Computed Variants of a Nanobody Against a Pimeloyl-ACP Methyl Ester Esterase

The target is pimeloyl-[acyl-carrier protein] methyl ester esterase from Gammaproteobacteria, an enzyme of biotin synthesis; the chain shown may be one domain of it. The binding effects described here are plausible but remain predictions, and the structures, too, are computed rather than measured.

Target sequence: MRLRVERQGQGADLVLLHGWGMNMGVWEGLPAEFAARVREHRIALPGHGGSPLGAGPATLASWTDACLAAAPARAVWAGWSLGGLIALAAALRAPERVAGLILITATPCFVRGADWPRAMPVGTLDQFQANLLADPSGTLERFLALQVRGSDGAVTTLRRLRSAIRRHPSPQPEALAQGLRLLRESDLRAELPRLACPSLWLFGARDTLVPAALGEAVQARLPSARVQVIEGAAHAPFLSHATPSAAAMGDFLTEVHA

The site is built from helices and the loops beside them. One part runs from Pro57 to Ser62, a second includes Ala89, Leu92, Arg93 and Pro95, and a third stretches from Arg181 to Arg194. Its surface is mixed. Leu60, Ala61, Ala89, Leu92 and Leu188 offer nonpolar contact, Arg93, Arg181, Arg184 and Arg194 carry positive charge, and Glu185 and Glu191 supply negative charge among them.

The binder is a nanobody of 123 residues, numbered sequentially along the chain rather than by an antibody scheme.

Starting design: QVQLQESGGGLVQAGGSLRLSCAASGRTSNIGPMGWFRQAPGKEREFVTAISWSGSDTNYADSVKGRFTISRDNAKNTAYLQMNSLKPEDTAVYYCAGAQLRPSRDESRWSYWGQGTQVTVSS

Backbone model:
């Protein structure tokens, strides 16, 4: 399958992977001084933003391979939420392709377990899966609101997010179901120590979907991980708190390319 | 959880053929590459073959190259091992394995294992 990619800018290659139910529009608000440093490759995930959805059941490997086929030969990869899981998988799958990772409100395992107590309760994803079958558009709308809940500037951020995603085709219902299954079932914690590239893990201090406390849990398995928490932000720090988020990402890019 | 179930083992005469299947169930979104290992009596388990999720990357132990072919049907979450020109030294328990992202000849890199199926090649 050939994913849709929007490319812009000049500079070091940066792959950008959006979150569940979103599209390439979410990256339009990156600050100009950050955008001036990179050639962006804004990939639309399978069945999102006008990308085709492949035949057969999805796996984390299949979505990862689709993104790798759409990406340049070597780049820093930035991923938001589900896009972060896929970016992490790409770096583990094909380390020669990924020069560094920027993981925005992402975790190797999205659901709570006995050895992962700070993560989101599995019942939350179960509820989204059940509601998605009955009402795909309503479920997506509630998810948009949940992403900004508790953030400073939540109303403004939600309005920007809605406006940004309207520029591209709505996600296919089947792609939404597949993406939730990946979020519910994927667990890369055992692979995390094998990550070969530098990584920045960006969290919102008020994020209830991927709580910032997971940063310490990540560092326990990957001591080289750089964790930064954006005060006042929830699940979309690069939108609600674009300046400090872009500063953290820019500092990381400087270090990767030094 | 992921379950892998092998089938198709049995007794075959030297020079004959046999086809093994490995059906995956449960959290199959966690299975990318699939592969086969085998353990002969009194020997350590050894790599036989692996296939990527796309099917484009295959890898074979030297002892089976040209005789064994791995394939997969992702719609059925099933991998197949076609074994031709079988020899008595191919006698072993054959184990299906699955990994999340990357195949390996190193068995410690595989996350999911079947219970094994016996293949016996008589002379």
């Amino acid at each position: 399958m050939r994913l849709r990619v929007e490319r812009q800018g000049q500079g070091a290659d940066l792959v950008l992977l959006h979150g569940w139910g979103m599209n390439m529009g979410v990256w339009e608000g990156l600050p100009a001084e950050f955008a001036a440093r990179v050639r962006e490759h804004r990939i639309a995930l399978p069945g999102h933003g006008g990308s085709p959805l492949g035949a057969g059941p999805a796996t984390l490997a299949s979505w990862t391979d689709a993104c790798l086929a759409a990406a340049p030969a070597r780049a820093v990869w930035a991923g938001w939420s589900l896009g972060g899981l896929i970016a992490l998988a790409a770096a583990l799958r094909a380390p020669e392709r990924v020069a560094g990772l920027i993981l925005i409100t992402a975790t190797p395992c999205f659901v709570r377990g006995a050895d992962w107590p700070r993560a989101m309760p599995v019942g939350t994803l179960d509820q989204f899966q059940a509601n998605l079958l009955a009402d795909p558009s309503g479920t997506l709308e509630r998810f948009l609101a949940l992403q900004v809940r508790g953030s400073d500037g939540a109303v403004t951020t939600l309005r920007r997010l809605r406006s940004a995603i309207r520029r591209h085709p709505s996600p296919q219902p089947e792609a939404l179901a597949q993406g939730l299954r990946l979020l519910r079932e994927s667990d890369l914690r055992a692979e995390l120590p094998r990550l070969a590239c530098p990584s920045l893990w960006l969290f919102g201090a008020r994020d209830t979907l991927v709580p910032a406390a997971l940063g310490e849990a990540v560092q326990a398995r990957l001591p080289s991980a750089r964790v930064q928490v954006i005060e006042g932000a929830a699940h979309a720090p690069f939108l609600s708190h674009a300046t400090p988020s872009a500063a953290a990402m820019g500092d990381f890019l400087t270090e990767v390319h030094a | 959880q992921v379950q892998l179930q092998e089938s198709g083992g049995g007794l075959v005469q030297a020079g004959g053929s046999l086809r093994l299947s490995c059906a995956a169930s449960g959290r199959t979104s966690n299975i990318g590459p699939m592969g086969w290992f085998r353990q002969a009596p009194g020997k350590e388990r050894e790599f036989v073959t692996a296939i990527s999720w796309s099917g484009s990357d295959t890898n074979y132990a030297d002892s089976v190259k040209g005789r064994f072919t791995i394939s997969r049907d992702n719609a059925k979450n099933t991998a197949y091992l076609q074994m031709n020109s079988l020899k008595p030294e191919d006698t072993a328990v054959y184990y299906c394995a699955g990994a999340q992202l990357r195949p390996s000849r190193d068995e410690s890199r595989w996350s999911y294992w079947g219970q094994g199926t016996q293949v016996t090649v008589s002379s």

All three CDRs of the starting design take part. In CDR1, Arg27 packs against target Glu185 but sits close to the like-charged Arg184, Ser29 hydrogen-bonds with Leu60 and Glu185, and the Asn30 side chain bonds to the backbone of Glu185. In CDR2, Trp53 lies against Thr59 and Ser62. In CDR3, the Gln100 side chain bonds to the backbone of Asp187, Leu101 fills a nonpolar patch around Leu60, Ala89, Leu92 and Leu188 while its backbone bonds to Arg93, and Arg109 packs against Arg194 despite their like charges. This design is the first baseline; each variant below is compared with the baseline of its moment.

1. The first variant carries the swap R27Y in CDR1. The arginine it removes packs against target Glu185, with the positive charge of target Arg184 close by. Predicted affinity rises by a large margin, and R27Y joins the baseline. Tyr27 keeps the packing on Glu185 and gains a hydrogen bond to Arg184. A likely reason is that a neutral, polar aromatic ring removes the repulsion between two arginines and puts a favorable contact in its place.

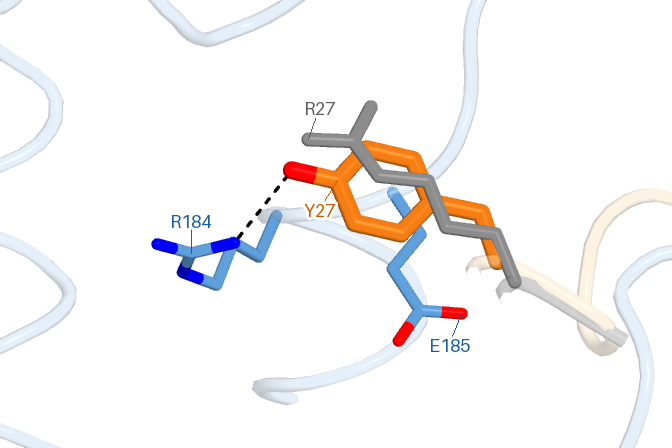
Close-up of R27Y with target residues Arg184 and Glu185; the old side chain is gray, the new one orange and the target's residues blue. Dashes in these pictures mark polar contacts in a single prediction; the discussion ignores those that don't recur across predictions.

2. L101W changes the middle of the CDR3 contact. In the baseline, Leu101 packs against target Ala89 and Leu92, and its backbone hydrogen-bonds to Arg93. The swap is predicted to be severely damaging, so the baseline keeps its leucine. The binder settles in a different pose, in which Trp101 touches Leu60, Ala61, Ala89, Arg93, Leu188 and Glu191 but the backbone bond to Arg93 is gone. More neighbors do not mean a better fit here; the bulk of tryptophan is probably too much for the space that leucine occupies.

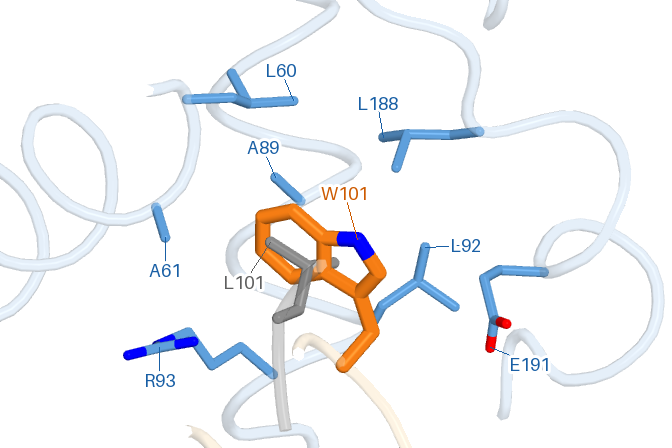
Close-up of L101W with target residues Leu60, Ala61, Ala89, Leu92, Arg93, Leu188 and Glu191.

3. Two swaps arrive together in Y27G + R102Y. Tyr27 supplies the hydrogen bond to target Arg184 and the packing on Glu185, while Arg102, in CDR3, packs against target Arg93 and uses its side chain to bond to that residue's backbone. Predicted affinity falls steeply, and neither swap is kept. The model gives no dependable placement for the pair, so new contacts cannot be read. Glycine has no side chain with which to replace what Tyr27 does, which may contribute, but the share belonging to each swap is unknown.

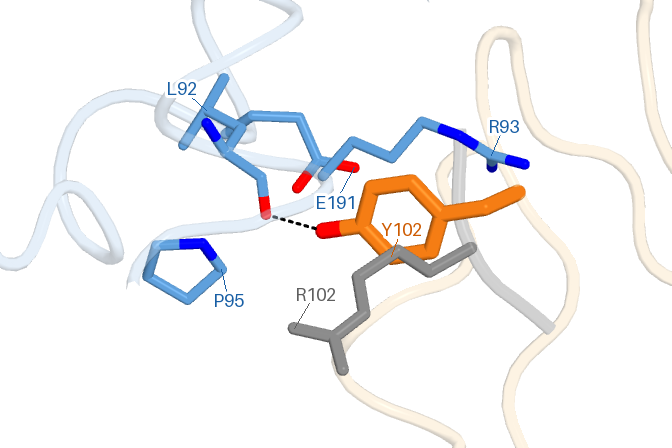
Close-up of R102Y with target residues Leu92, Arg93, Pro95 and Glu191.

4. R102K exchanges one positively charged CDR3 residue for another. As before, Arg102 packs against target Arg93 and its side chain bonds to the Arg93 backbone. This variant is predicted to improve binding, and Lys102 enters the baseline. Lys102 still packs against Arg93, but the hydrogen bond is no longer seen. The contacts alone therefore do not explain the gain; on paper they look slightly poorer.

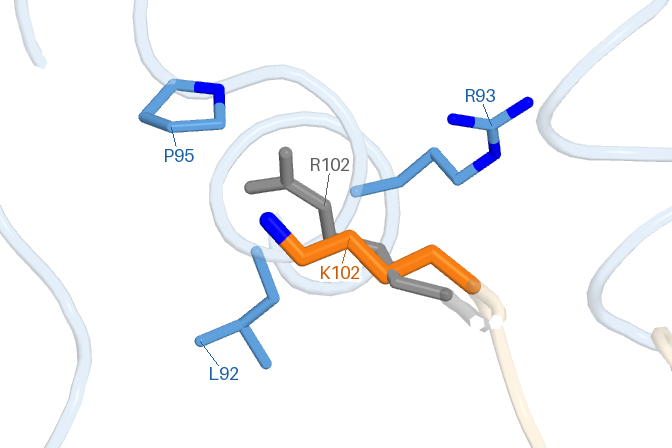
Close-up of R102K with target residues Leu92, Arg93 and Pro95.

5. In CDR2, W53Y trades one aromatic residue for a smaller one. Trp53 packs against target Thr59 and Ser62. The swap is predicted to impair binding, and the baseline stays as it was. Tyr53 holds on to both neighbors and even adds a side-chain hydrogen bond to the backbone of Pro57. That extra bond evidently does not make up the difference in the prediction; the larger aromatic surface of tryptophan may count for more at this spot.

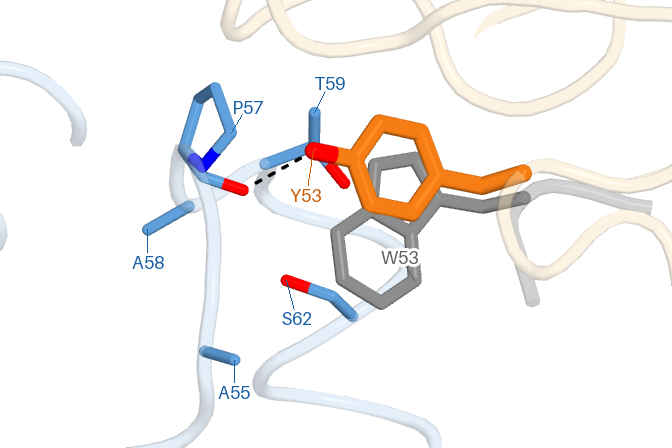
Close-up of W53Y with target residues Ala55, Pro57, Ala58, Thr59 and Ser62.

6. N30K places a positive charge in CDR1 beside target Glu185. The asparagine packs on Glu185, and its side chain hydrogen-bonds to that residue's backbone. Predicted affinity is lower with lysine, and Asn30 remains. Lys30 still packs against Glu185 but loses the bond to its backbone. Opposite charge might have been expected to help, so the lost hydrogen bond is the likelier explanation for the decline.

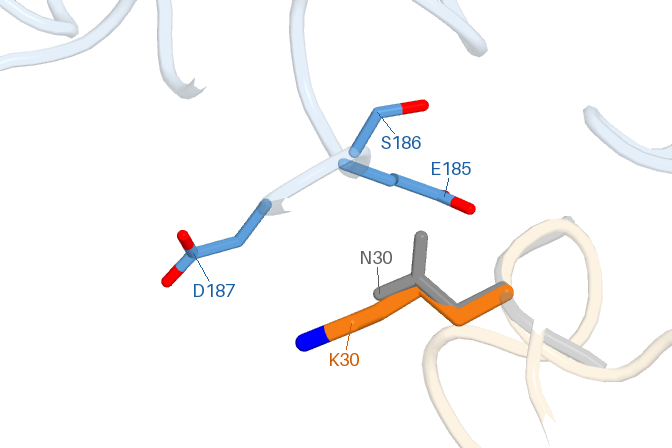
Close-up of N30K with target residues Glu185, Ser186 and Asp187.

7. Y27W tests a larger aromatic residue at a CDR1 position where tyrosine packs on target Glu185 and hydrogen-bonds to Arg184. The outcome is a large predicted loss, and Tyr27 is retained. Trp27 preserves the packing on Glu185 but not the bond to Arg184. An aromatic surface alone therefore seems insufficient, and the polar contact with the arginine probably matters as well.

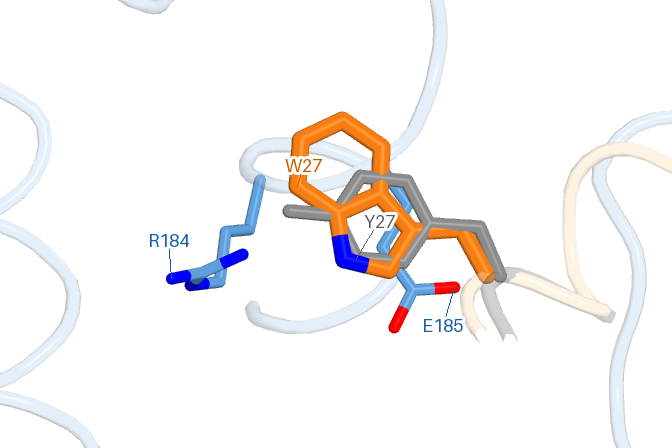
Close-up of Y27W with target residues Arg184 and Glu185.

8. The pair S29F + R109A alters both ends of the interface. Ser29 in CDR1 forms a backbone-to-backbone hydrogen bond with target Leu60 and bonds to Glu185 through both its backbone and its side chain. Arg109 in CDR3 forms a salt bridge with target Glu191 and packs against Arg194, whose like charge is nearby. Together the swaps are predicted to be highly damaging, and both are dropped. No trustworthy pose emerges from which to read replacement contacts. Phenylalanine cannot offer serine's side-chain hydrogen bond, and alanine cannot form a salt bridge, so either loss could contribute; the variant does not separate them.

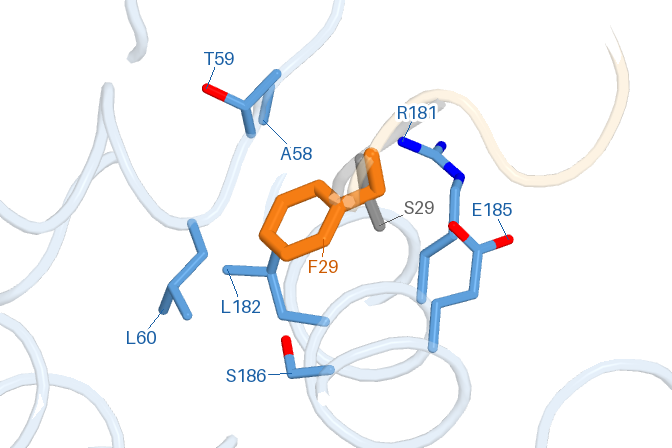
Close-up of S29F, with the variant laid onto the earlier design's pose, and target residues Ala58, Thr59, Leu60, Arg181, Leu182, Glu185 and Ser186.

9. L101Y returns to the center of CDR3. Leu101 now packs against target Leu60, Ala89, Leu92 and Arg93, with its backbone still bonded to Arg93. Predicted affinity drops sharply, and leucine stays in the baseline. The interface is not modelled with any certainty, leaving the fate of these contacts open. As with the tryptophan tried here earlier, a bulky aromatic ring probably suits this mainly nonpolar patch less well than compact leucine.

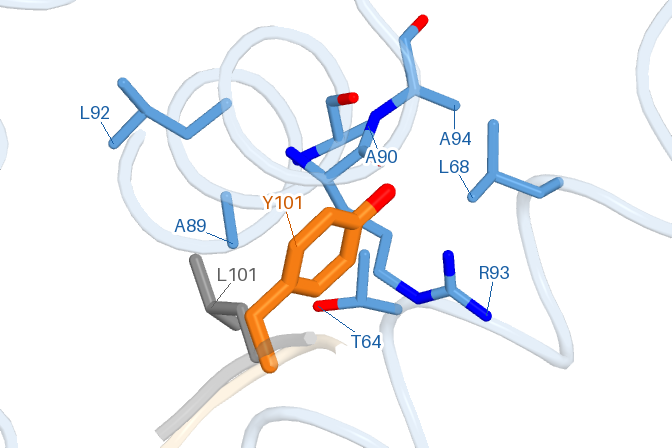
Close-up of L101Y, with the variant laid onto the earlier design's pose, and target residues Thr64, Leu68, Ala89, Ala90, Leu92, Arg93 and Ala94.

10. N30R + S111P joins a CDR1 swap to one in CDR3. Asn30 packs on target Glu185 and bonds to its backbone through the side chain, whereas Ser111 has no steady contact with the target. The combination is predicted to be advantageous, and both swaps move into the baseline. Arg30 keeps both the packing and the hydrogen bond, and the neighboring Thr28 gains a hydrogen bond to target Arg181. Pro111 still has no lasting contact. Arginine may succeed where lysine did not because it retains the bond to the Glu185 backbone, but the benefit cannot be assigned to either swap alone.

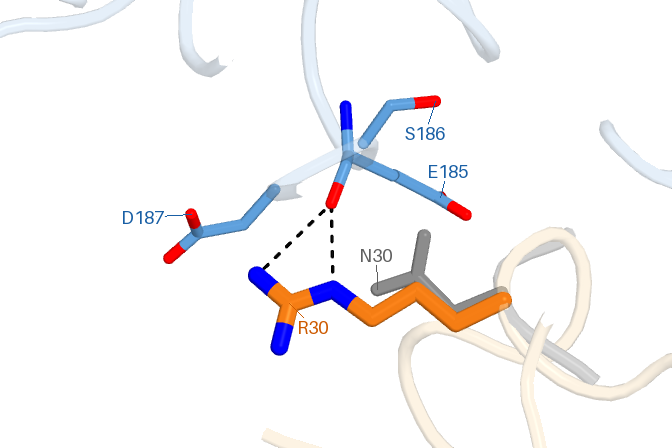
Close-up of N30R with target residues Glu185, Ser186 and Asp187.

11. P103L concerns a CDR3 residue that makes no steady contact with the target. The swap is predicted to be tolerated, with affinity about level, and the baseline keeps Pro103. Leu103 does not reach the target either, although nearby Leu101 now also packs against Arg93. Little change is unsurprising for a side chain that lies away from the interface.

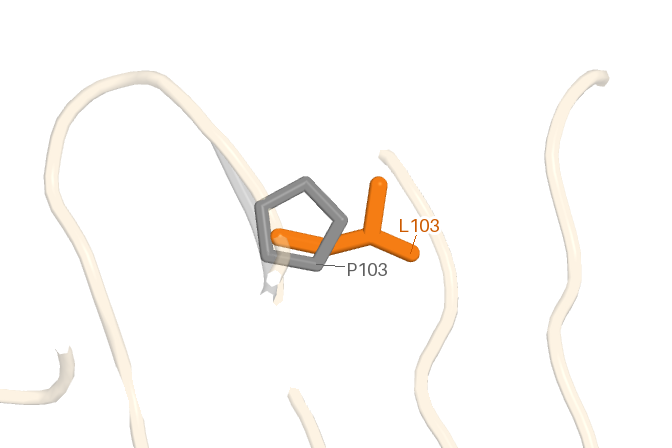
Close-up of P103L; no target residue is close enough to be drawn.

12. K102R restores the original arginine at position 102, now within the updated baseline. Lys102 packs against target Arg93. Predicted affinity is essentially unchanged, and the baseline retains lysine. Arg102 makes the same packing contact, and Leu101 adds packing of its own on Arg93. The earlier advantage of lysine over arginine does not reappear in this background, so the preference between the two looks dependent on the rest of the design.

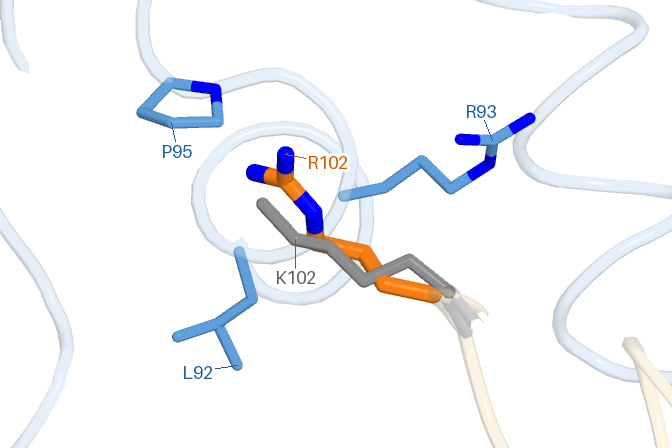
Close-up of K102R with target residues Leu92, Arg93 and Pro95.

13. Y27T + I31R changes two CDR1 residues. Tyr27 hydrogen-bonds to target Arg184 and packs on Glu185; Ile31 has only a marginal contact with Thr59. Binding is predicted to suffer heavily, and the baseline is unaltered. The model cannot place the variant reliably, so nothing firm can be said about new contacts. Threonine lacks the aromatic ring that packs on Glu185, a plausible source of harm, but the effect of I31R is not isolated.

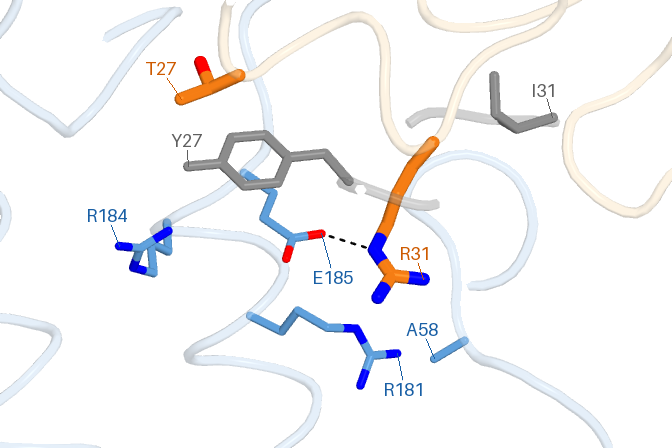
Close-up of I31R and Y27T with target residues Ala58, Arg181, Arg184 and Glu185.

14. Y27R brings back the starting residue at position 27. Once more, the tyrosine it replaces bonds to target Arg184 and packs on Glu185. The swap is predicted to be harmful, though not among the most severe cases, and Tyr27 stays. Arg27 still packs against Glu185 but again lies near the like charge of Arg184, and Lys102 loses its packing on Arg93. Charge repulsion is the likely cause, consistent with the gain when this arginine was first removed.

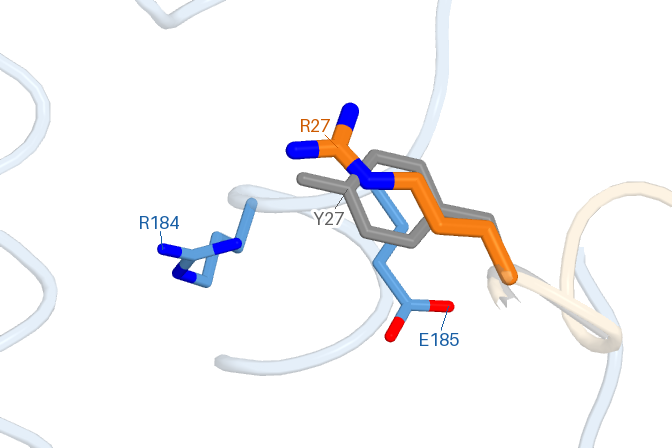
Close-up of Y27R with target residues Arg184 and Glu185.

15. S29T + R30P alters adjacent CDR1 residues. Ser29 bonds to the backbone of target Leu60 and, through both backbone and side chain, to Glu185. Arg30 packs on Glu185 and bonds to its backbone. A large fall in predicted affinity follows, and the baseline keeps both residues. No pose is clear enough to show what replaces those contacts. Proline cannot supply the charged, hydrogen-bonding side chain of arginine, which may be part of the problem, but the milder S29T swap is not tested separately.

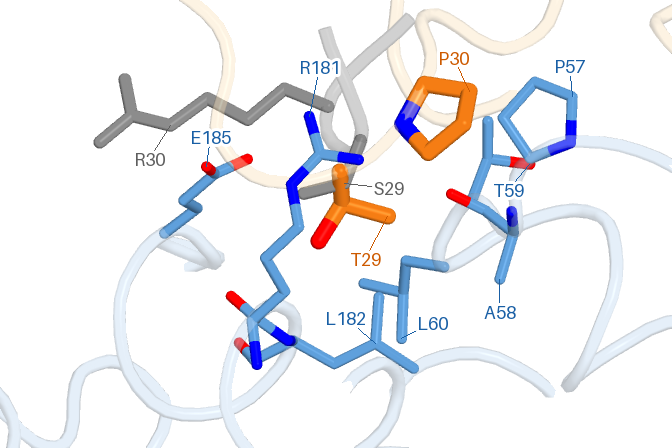
Close-up of S29T and R30P, with the variant laid onto the earlier design's pose, and target residues Pro57, Ala58, Thr59, Leu60, Arg181, Leu182 and Glu185.

16. Y27W + S29V combines a larger aromatic residue with a nonpolar one. Tyr27 provides the Arg184 hydrogen bond and Glu185 packing; Ser29 provides the bonds to Leu60 and Glu185. The pair is predicted to be strongly damaging, and neither swap is adopted. Again the modelled placement is too uncertain to interpret. Valine cannot replace the hydrogen bond of serine's side chain, so lost polarity is a reasonable suspicion, but the two effects remain entangled.

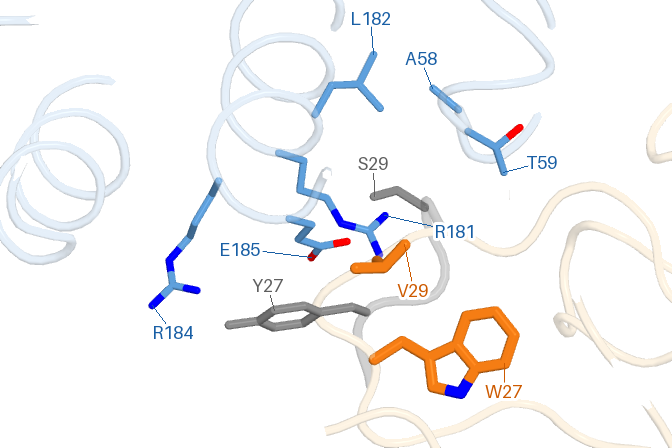
Close-up of S29V and Y27W, with the variant laid onto the earlier design's pose, and target residues Ala58, Thr59, Arg181, Leu182, Arg184 and Glu185.

17. Y27W is now examined alone in the updated baseline, where Tyr27 still bonds to target Arg184 and packs on Glu185. Predicted affinity is lower, by less than for the preceding pair, and the baseline stands. Trp27 packs on Glu185 without the Arg184 bond. Around it, Ser29 gains packing on Glu185 and a hydrogen bond to Arg181, while Thr28 loses its own bond to Arg181. The missing Arg184 bond again offers a likely reason, and these rearrangements do not compensate for it in the prediction.

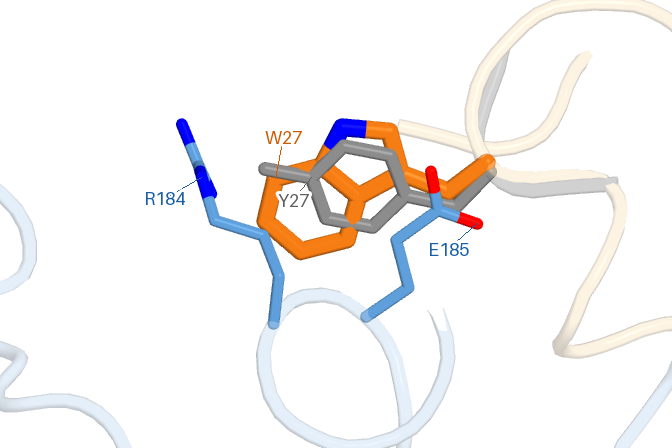
Close-up of Y27W with target residues Arg184 and Glu185.

The best design overall is the baseline carrying R27Y + N30R + R102K + S111P. Its predicted affinity is far higher than that of the starting design, and its interface is modelled with confidence.

Final design: QVQLQESGGGLVQAGGSLRLSCAASGYTSRIGPMGWFRQAPGKEREFVTAISWSGSDTNYADSVKGRFTISRDNAKNTAYLQMNSLKPEDTAVYYCAGAQLKPSRDESRWPYWGQGTQVTVSS

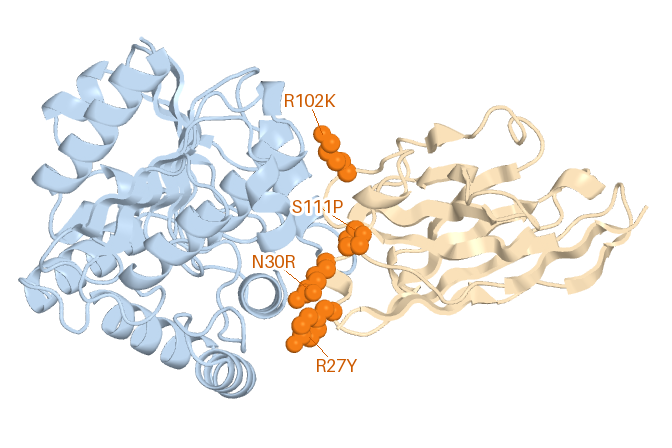
The whole final complex, with the target in pale blue, the binder in pale orange, and the side chains that differ from the start as orange spheres.

What the predictions favor against this target is a polar, well-matched CDR1 beside a compact nonpolar anchor in CDR3. Position 27 calls for tyrosine, which combines packing on target Glu185 with a hydrogen bond to Arg184. Tryptophan keeps only the packing, and arginine brings like charge near Arg184; both are predicted to be worse. Glycine and threonine also appear in poor variants, but always with a second swap.

Position 30 favors a side chain that reaches the backbone of Glu185. Asparagine and arginine both do so, while lysine does not and is predicted to be weaker. Arginine's advantage remains provisional because it arrived with S111P. Serine at position 29 bonds to Leu60 and Glu185, and every variant that replaces it fares badly, though never with that swap alone; keeping it is the cautious choice.

At position 101, the predictions favor leucine, which packs among Leu60, Ala89 and Leu92, and they count clearly against tryptophan and tyrosine. Position 53 favors the broad aromatic surface of tryptophan against Thr59 and Ser62. Position 102 accepts either lysine or arginine beside Arg93, with the preference depending on the background. Arg109 may help through Glu191, but its removal was tested only alongside another swap. Gln100 and Thr28 make hydrogen bonds in the final model, yet no variant tests them directly. Position 103, away from the target, tolerates leucine.

The main things to avoid are extra bulk at the Leu101 anchor, positive charge at position 27 near Arg184, and swaps that give up hydrogen bonds for surface contact alone.